Designing a nanobody against an archaeal sensor histidine kinase

The target is a sensor histidine kinase from Euryarchaeota, or possibly one domain of it: MATIDFADYTRNLLDFLSKSYFMESKSIKLNSKIGNVYLGMDTAMPLGMIINELVSNSLKHGFQNAVEGNVNVTLELNGNEFTLEVSDDGIGFPENVDFRKTTSLGLQLVTTLVDQINGTIELERTRGTSFKIHFKELKCKVKV

The binder starts as this nanobody: EVQLVESGGGLVQAGGSLRLSCVASGITLSKYGAAWYRQPPGNERDWVATILPDRTIYADSVKGRFTVSRDNAKNTLYLQMNSLEPEDTATYYCWDYGGLIWGQGTLVTVSS

Co-folded model of the target and the binder:
Amino acid sequence: MATIDFADYTRNLLDFLSKSYFMESKSIKLNSKIGNVYLGMDTAMPLGMIINELVSNSLKHGFQNAVEGNVNVTLELNGNEFTLEVSDDGIGFPENVDFRKTTSLGLQLVTTLVDQINGTIELERTRGTSFKIHFKELKCKVKV
Amino acid sequence: EVQLVESGGGLVQAGGSLRLSCVASGITLSKYGAAWYRQPPGNERDWVATILPDRTIYADSVKGRFTVSRDNAKNTLYLQMNSLEPEDTATYYCWDYGGLIWGQGTLVTVSS
Repeated sequence: MATIDFADYTRNLLDFLSKSYFMESKSIKLNSKIGNVYLGMDTAMPLGMIINELVSNSLKHGFQNAVEGNVNVTLELNGNEFTLEVSDDGIGFPENVDFRKTTSLGLQLVTTLVDQINGTIELERTRGTSFKIHFKELKCKVKV
Repeated sequence: EVQLVESGGGLVQAGGSLRLSCVASGITLSKYGAAWYRQPPGNERDWVATILPDRTIYADSVKGRFTVSRDNAKNTLYLQMNSLEPEDTATYYCWDYGGLIWGQGTLVTVSS
């Protein structure tokens, strides 16, 4: 029914996660770079759930021995395809773990939600961990 | 004040059942996304189940044993937990993705 300002929604979510996962001896910054994008709830909610899980994983596992770091959430539109990227500059995703086959409950939710928005997900390990999710804007079904 | 309040936790024997409730006040539970998470003692919060407008999604560890439902008239989210195992021992939290809010949690202890 309603669309939401996804930049504002994401900022509020990251503020909440920062407070929820604050480690007393660490300075981990959660950053977002999302333009003026308004999304319907049937798209925004799965994306919010994905962001919640991926950022939580970075905070739980990405900075074991670090005292500083960054987690970045970006959403870009190129043509008619969105790319959501959730990345950290931490220790990186374990080399010998396939994130699609892991028994981690948070990653199972992520892959399920990516499928529900008809997207794809990729993992890059070059400097820390980066998940990239590609999807197209879903057709607006309900008017406010 | 906006809040979610979980209840229904307690001590139960393995193989038993419990029904958890999450009552929202100050907001209407989002029709687009609400979830149950759990935090086992000494461990991190794990996803349990999510309710979407057209389906409910479950973690593999609880699929077939747990059922999420909602009662819009009571602004309440439910988690029916059957065939409980000691590994299900945790504090259970509800989450509303529209309101971006957690509840305070309700403790479930499953004894062997």

The site is mostly helical, with nonpolar target residues such as L13, F16, M45, M49 and L109 alongside polar ones such as E53 and Q116. Numbering runs sequentially along each chain, without an antibody scheme. All structures and binding outcomes here come from computation, not experiment.

Step 1. Binder Y58 grazes target Q108, and L100, in CDR3, rests against target Y9, N12 and L13. What do Y58P and L100S do?

Prediction: The pair comes out far behind the start, with no reliable pose. Serine may give up nonpolar packing and proline may distort the backbone, but their effects cannot be separated.

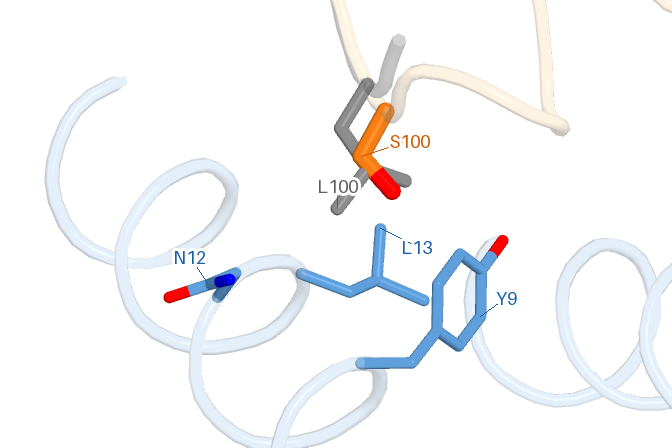
L100S beside target Y9, N12 and L13, with the old side chain gray, the new orange and target residues blue. Throughout, dashed lines are the polar contacts of just the one model drawn; the text goes by what most predictions agree on, which may be fewer bonds.

Step 2. Binder G33 brushes target M49, R55 meets target Q116, and Y97 lies against M49 with a backbone hydrogen bond to target Y9. How do G33N, R55V and Y97L fare?

Prediction: They are predicted to weaken binding greatly. No dependable pose emerges, so contacts cannot identify the cause.

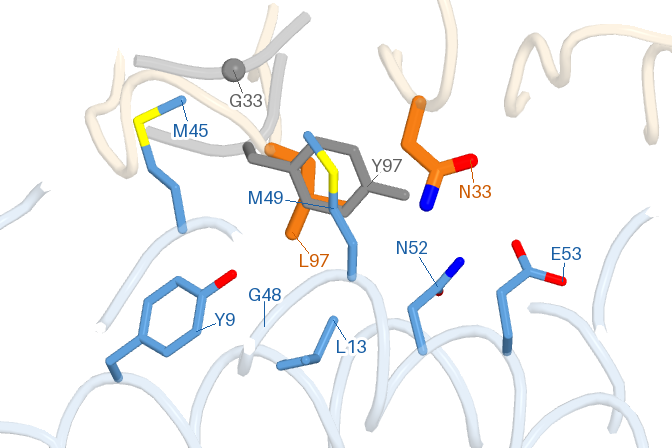
Y97L and G33N near target Y9, M45 and M49.

Step 3. Binder Y32 touches target M41 and M45, Y97 meets target Y9 and M49, and L100 covers the target's Y9 patch. What follows from Y32I, Y97F and L100I?

Prediction: Binding is much less likely, by the model. The nanobody cannot be placed with confidence; since all the replacements are hydrophobic, shape may matter.

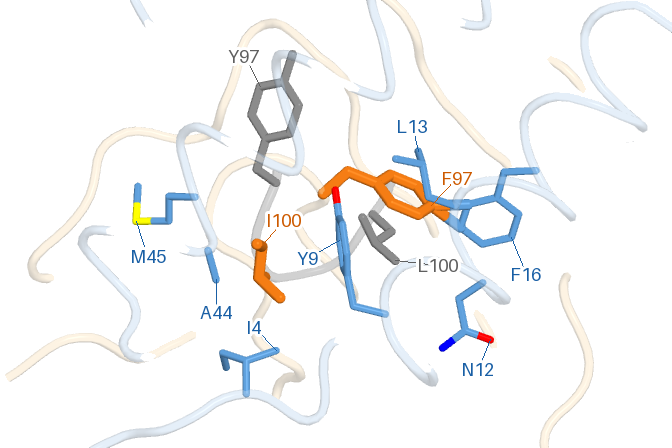
Y97F and L100I near target Y9, L13, F16 and M45.

Step 4. Binder R55 lies against target Q116, and L100 against target Y9, N12 and L13. What about R55K with L100I?

Prediction: Predicted affinity is higher, and this becomes the working design. K55 only grazes Q116, while I100 keeps leucine's partners and adds target F16. Isoleucine's branching may fit this patch better, though neither mutation is tested alone.

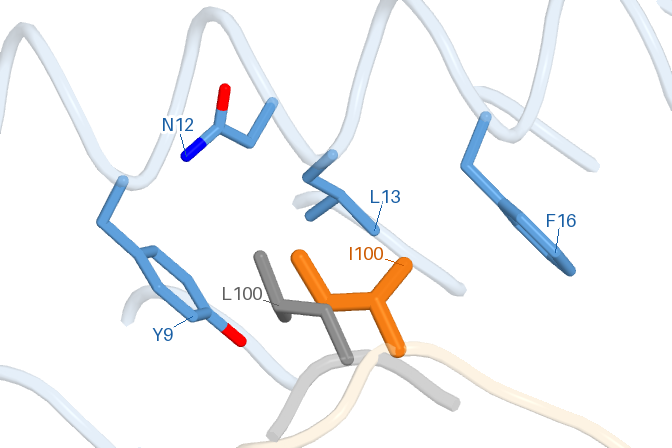
L100I beside target Y9, N12, L13 and F16.

Step 5. Binder K55 skims target Q116, I100 spans target Y9, N12, L13 and F16, and I101 brushes F16. What do K55P, I100M and I101V do?

Prediction: They are predicted to be severely damaging. P55 still skims Q116, but M100 misses F16 and V101 has no lasting contact. Reduced coverage of F16, or proline's constraint on CDR2, could explain it.

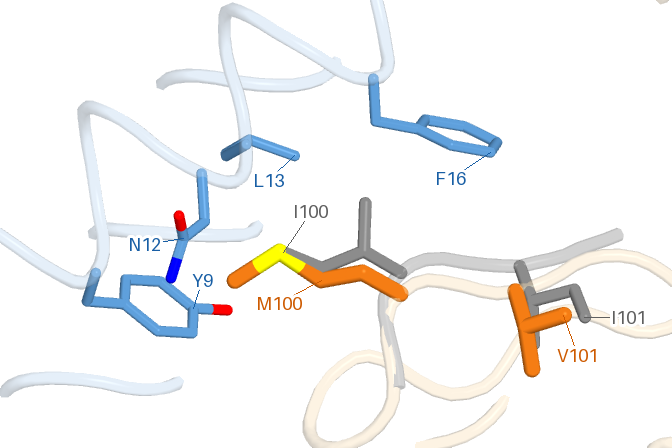
I100M and I101V near target Y9, N12, L13 and F16.

Step 6. Binder L52 touches target M49, I57 target T112, and I100 the target's Y9/F16 patch. How do L52W, I57L and I100R compare?

Prediction: This variant falls far behind in the prediction and lacks a trustworthy pose. Arginine's charge is plausibly costly on a largely nonpolar patch.

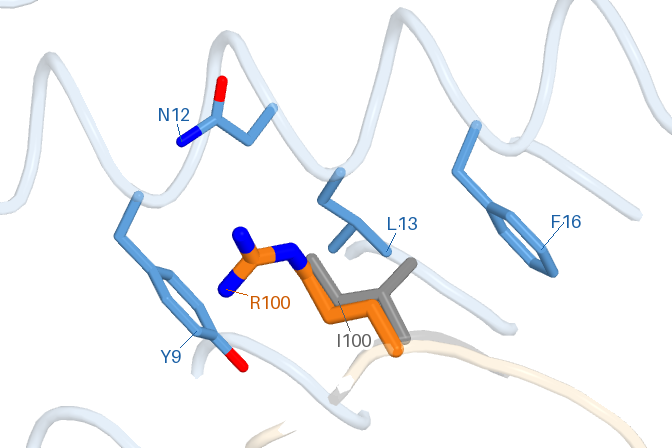
I100R beside target Y9, N12, L13 and F16.

Step 7. Binder G99, in CDR3, has no stable contact with the target. What does G99N do?

Prediction: It is predicted to strengthen binding and joins the working design. N99 makes no stable contact either, so contacts do not explain the gain; an effect on loop shape is possible.

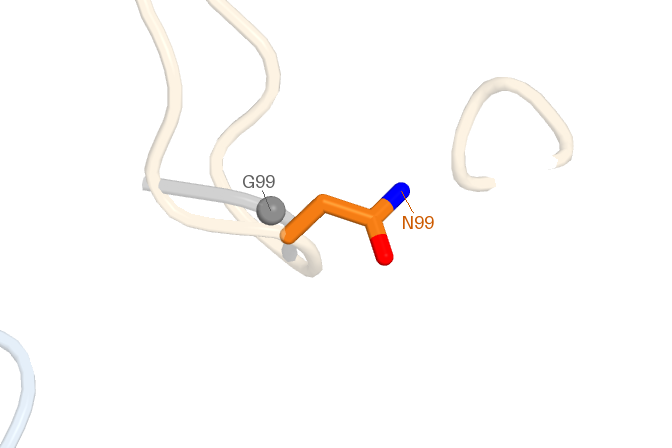
G99N, with no target residue near enough to draw.

Step 8. Binder Y32 rests on target M41 and M45, and L52 on target M49. What comes of Y32I and L52Y?

Prediction: Predicted affinity is lower. Both positions keep those partners, and Y52 adds a hydrogen bond to target Q116. That bond may not repay the loss of an aromatic ring against methionines at binder position 32.

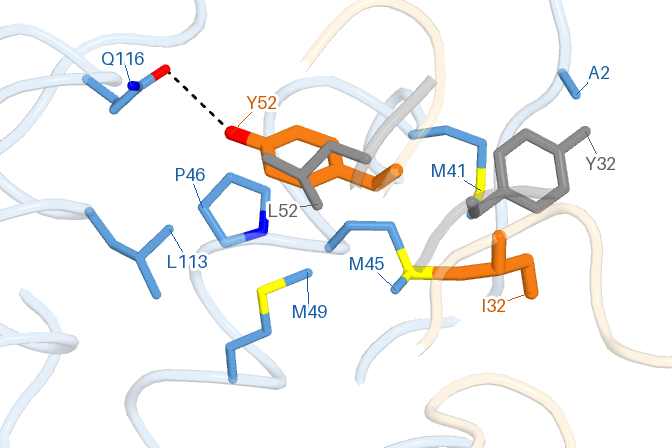
Y32I and L52Y near target M41, M45, M49 and Q116.

Step 9. Binder W95 touches target F16, Y97 target Y9 and M49, and I100 the Y9/F16 patch. What happens with W95D, Y97M and I100N?

Prediction: The model makes binding far less likely and finds no reliable pose. Aspartate and asparagine probably strip CDR3 of useful hydrophobic surface.

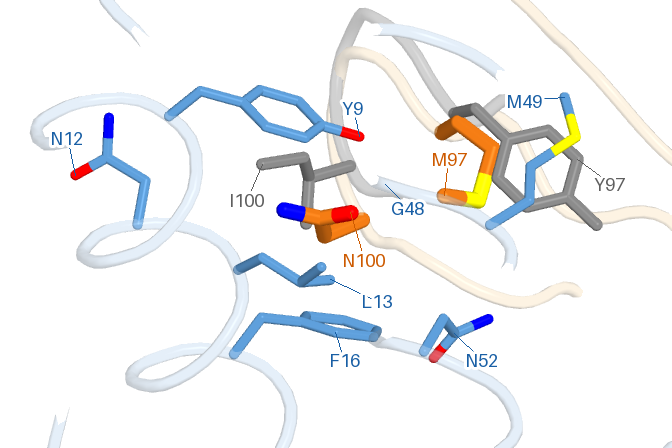
Y97M and I100N near target Y9, F16 and M49.

Step 10. Binder Y32 meets target M41 and M45, T50 target M49, and I100 the Y9/F16 patch. How do Y32W, T50Y and I100S fare?

Prediction: They come out behind, and the pose shifts. W32 lies against target D42, M45 and P46, while Y50 touches target M49 and L109 and hydrogen-bonds to target E53. S100 loses hold of its patch, which may outweigh those additions.

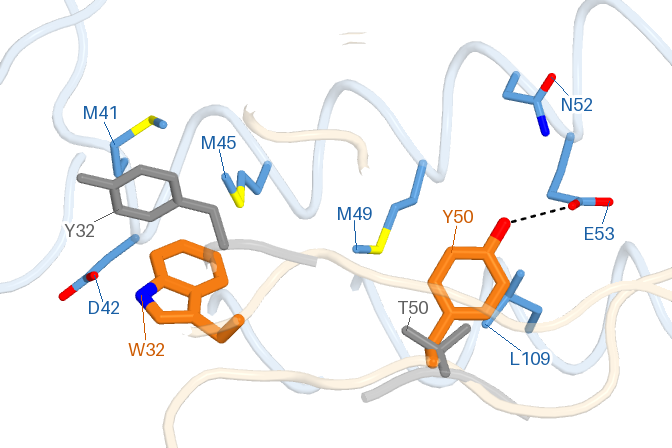
Y32W and T50Y near target M45, M49, E53 and L109.

Step 11. Binder Y32 and L52 cover target M41, M45 and M49, and K55 now hydrogen-bonds to target Q116. What do Y32S, L52R and K55R do?

Prediction: They are predicted to weaken binding sharply, leaving no credible pose. Polar and charged replacements probably suit the methionine surface poorly.

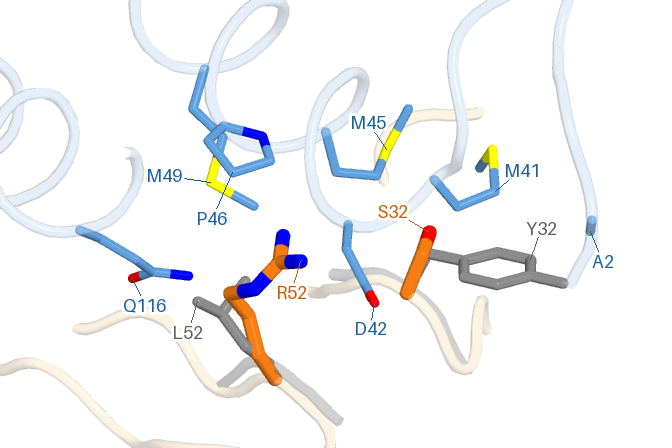
Y32S and L52R, laid onto the earlier design's pose, near target M41, M45 and M49.

Step 12. Binder T50, in CDR2, sits against target M49. What is the effect of T50G?

Prediction: Predicted affinity is much lower. G50 makes no lasting contact, and binder D60 loses its hydrogen bond to target Q108. Removing the side chain likely leaves a gap over M49 or loosens the strand.

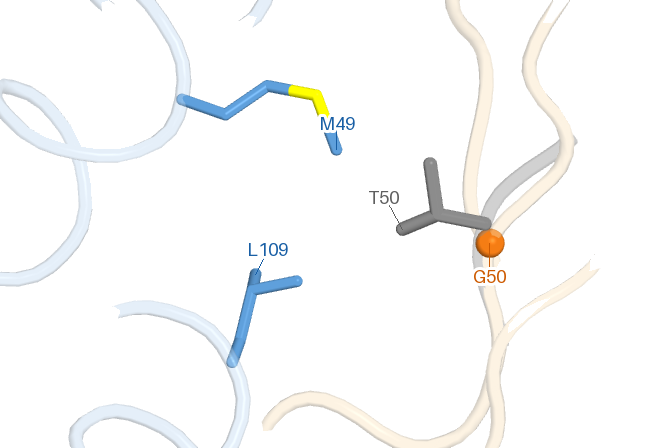
T50G beside target M49 and L109.

Step 13. Binder T50 and Y97 touch target M49, Y97 has a backbone hydrogen bond to target Y9, and P53 has no stable contact. What about T50A, P53G and Y97L?

Prediction: The set is predicted to be advantageous, and all three enter the working design. A50 keeps M49, G53 stays uninvolved, and L97 retains both partners while adding target M45. Binder Y37 also reaches M49. Smaller nonpolar side chains may nest better around the methionines, though no mutation earns sole credit.

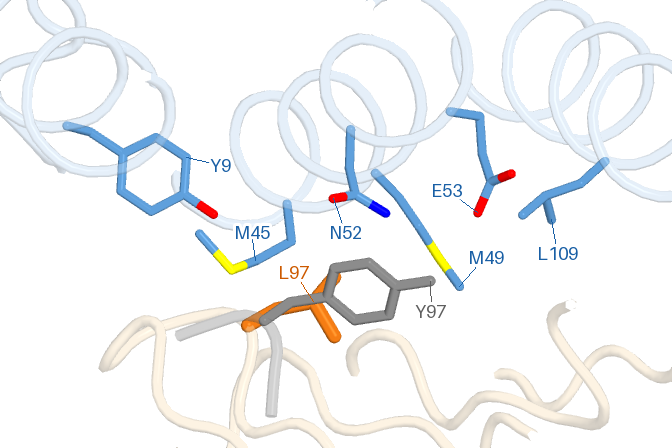
Y97L near target Y9, M45, M49 and N52.

Step 14. Binder A34 has no lasting contact, while L97 engages target Y9, M45 and M49. What follows from A34V and L97F?

Prediction: The pair comes out far behind. V34 stays clear of the target, F97 trades M45 for target N52, and binder Y37 and A50 both lose M49. The ring may disrupt the fit around that methionine.

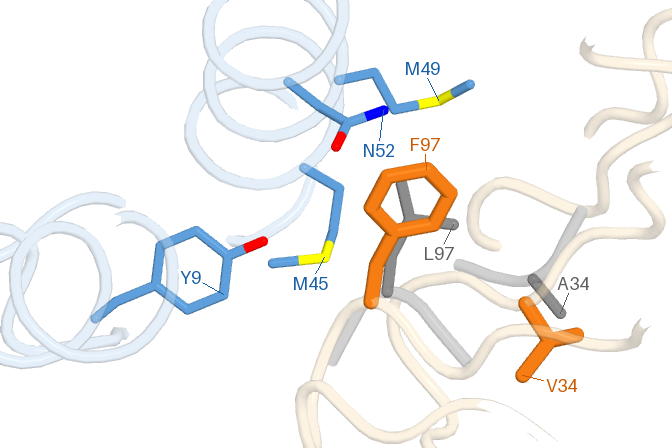
L97F and A34V near target Y9, M45, M49 and N52.

Step 15. With binder L97 on target Y9, M45 and M49, what does L97F do alone?

Prediction: It is predicted to be highly damaging. The backbone bond to Y9 survives, but M45 again gives way to target N52, and binder Y37 and A50 lose M49. Phenylalanine therefore suffices for the drop, probably because its rigid ring fits less well than leucine.

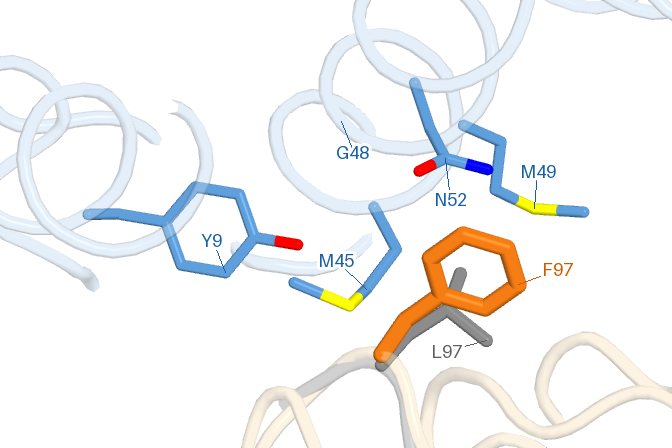
L97F near target Y9, M45, M49 and N52.

Step 16. Binder Y32 touches target A2, M41 and M45, K55 rests on target Q116, and G98 grazes target Y9 and M45. How do Y32V, K55L and G98R compare?

Prediction: Binding is much less likely, by the model. V32 loses A2, L55 keeps Q116, R98 reaches M41, and binder Y37 loses target M49. Thinner coverage at 32 or a bulky charge at 98 could be responsible.

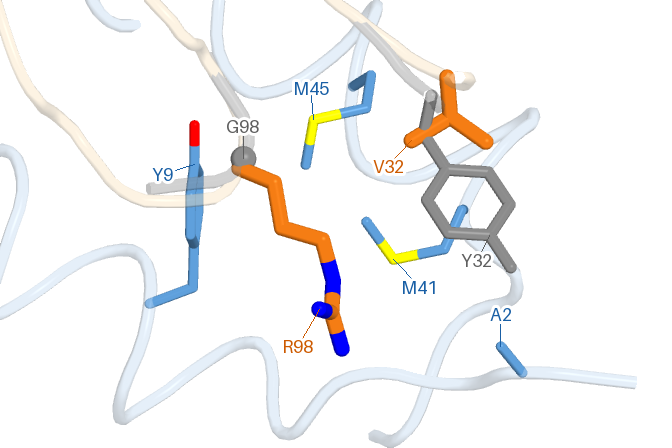
Y32V and G98R near target A2, Y9, M41 and M45.

Step 17. Binder L52 lightly touches target M45, M49, L113 and Q116, L97 engages target Y9, M45 and M49, and I100 covers the Y9/F16 patch. What do L52F, L97Y and I100N do?

Prediction: Predicted affinity is far lower, with no dependable pose. A ring at 97 and a polar residue at 100 are both plausible causes.

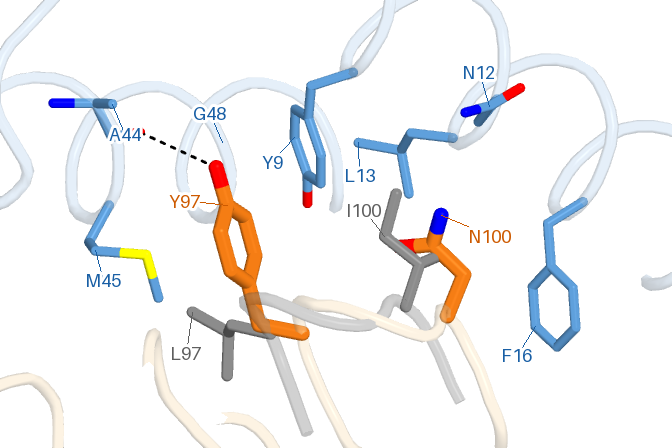
L97Y and I100N near target Y9, L13, F16 and M45.

The best design comes from step 13, carries T50A, P53G, R55K, Y97L, G99N and L100I, and comes out far ahead of the start in the prediction, with a confidently modelled interface: EVQLVESGGGLVQAGGSLRLSCVASGITLSKYGAAWYRQPPGNERDWVAAILGDKTIYADSVKGRFTVSRDNAKNTLYLQMNSLEPEDTATYYCWDLGNIIWGQGTLVTVSS

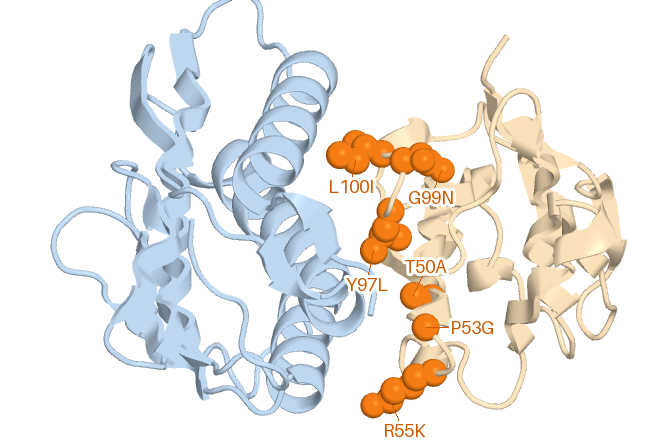
The final complex, target pale blue and binder pale orange, with side chains that differ from the start as orange spheres.

The predictions favor closely fitted nonpolar side chains on two target patches. On target M41, M45 and M49, they favor tyrosine at binder position 32, a small side chain such as alanine at 50, and leucine at 97. On target Y9, N12, L13 and F16, they favor isoleucine at binder position 100, with W102 also covering F16. Asparagine at 99 helps without a stable contact.

Binder framework residues, never varied here, also carry the interface: Y37 hydrogen-bonds to target N52 and E53, E44 forms a salt bridge with target K60, and W47 covers target L105 and L109.

The clearest choices to avoid in the binder are glycine at 50 and phenylalanine at 97, each predicted to be damaging alone. Polar or charged residues at 100 and replacements of Y32 or L52 are also disfavored, though they appear only alongside other mutations.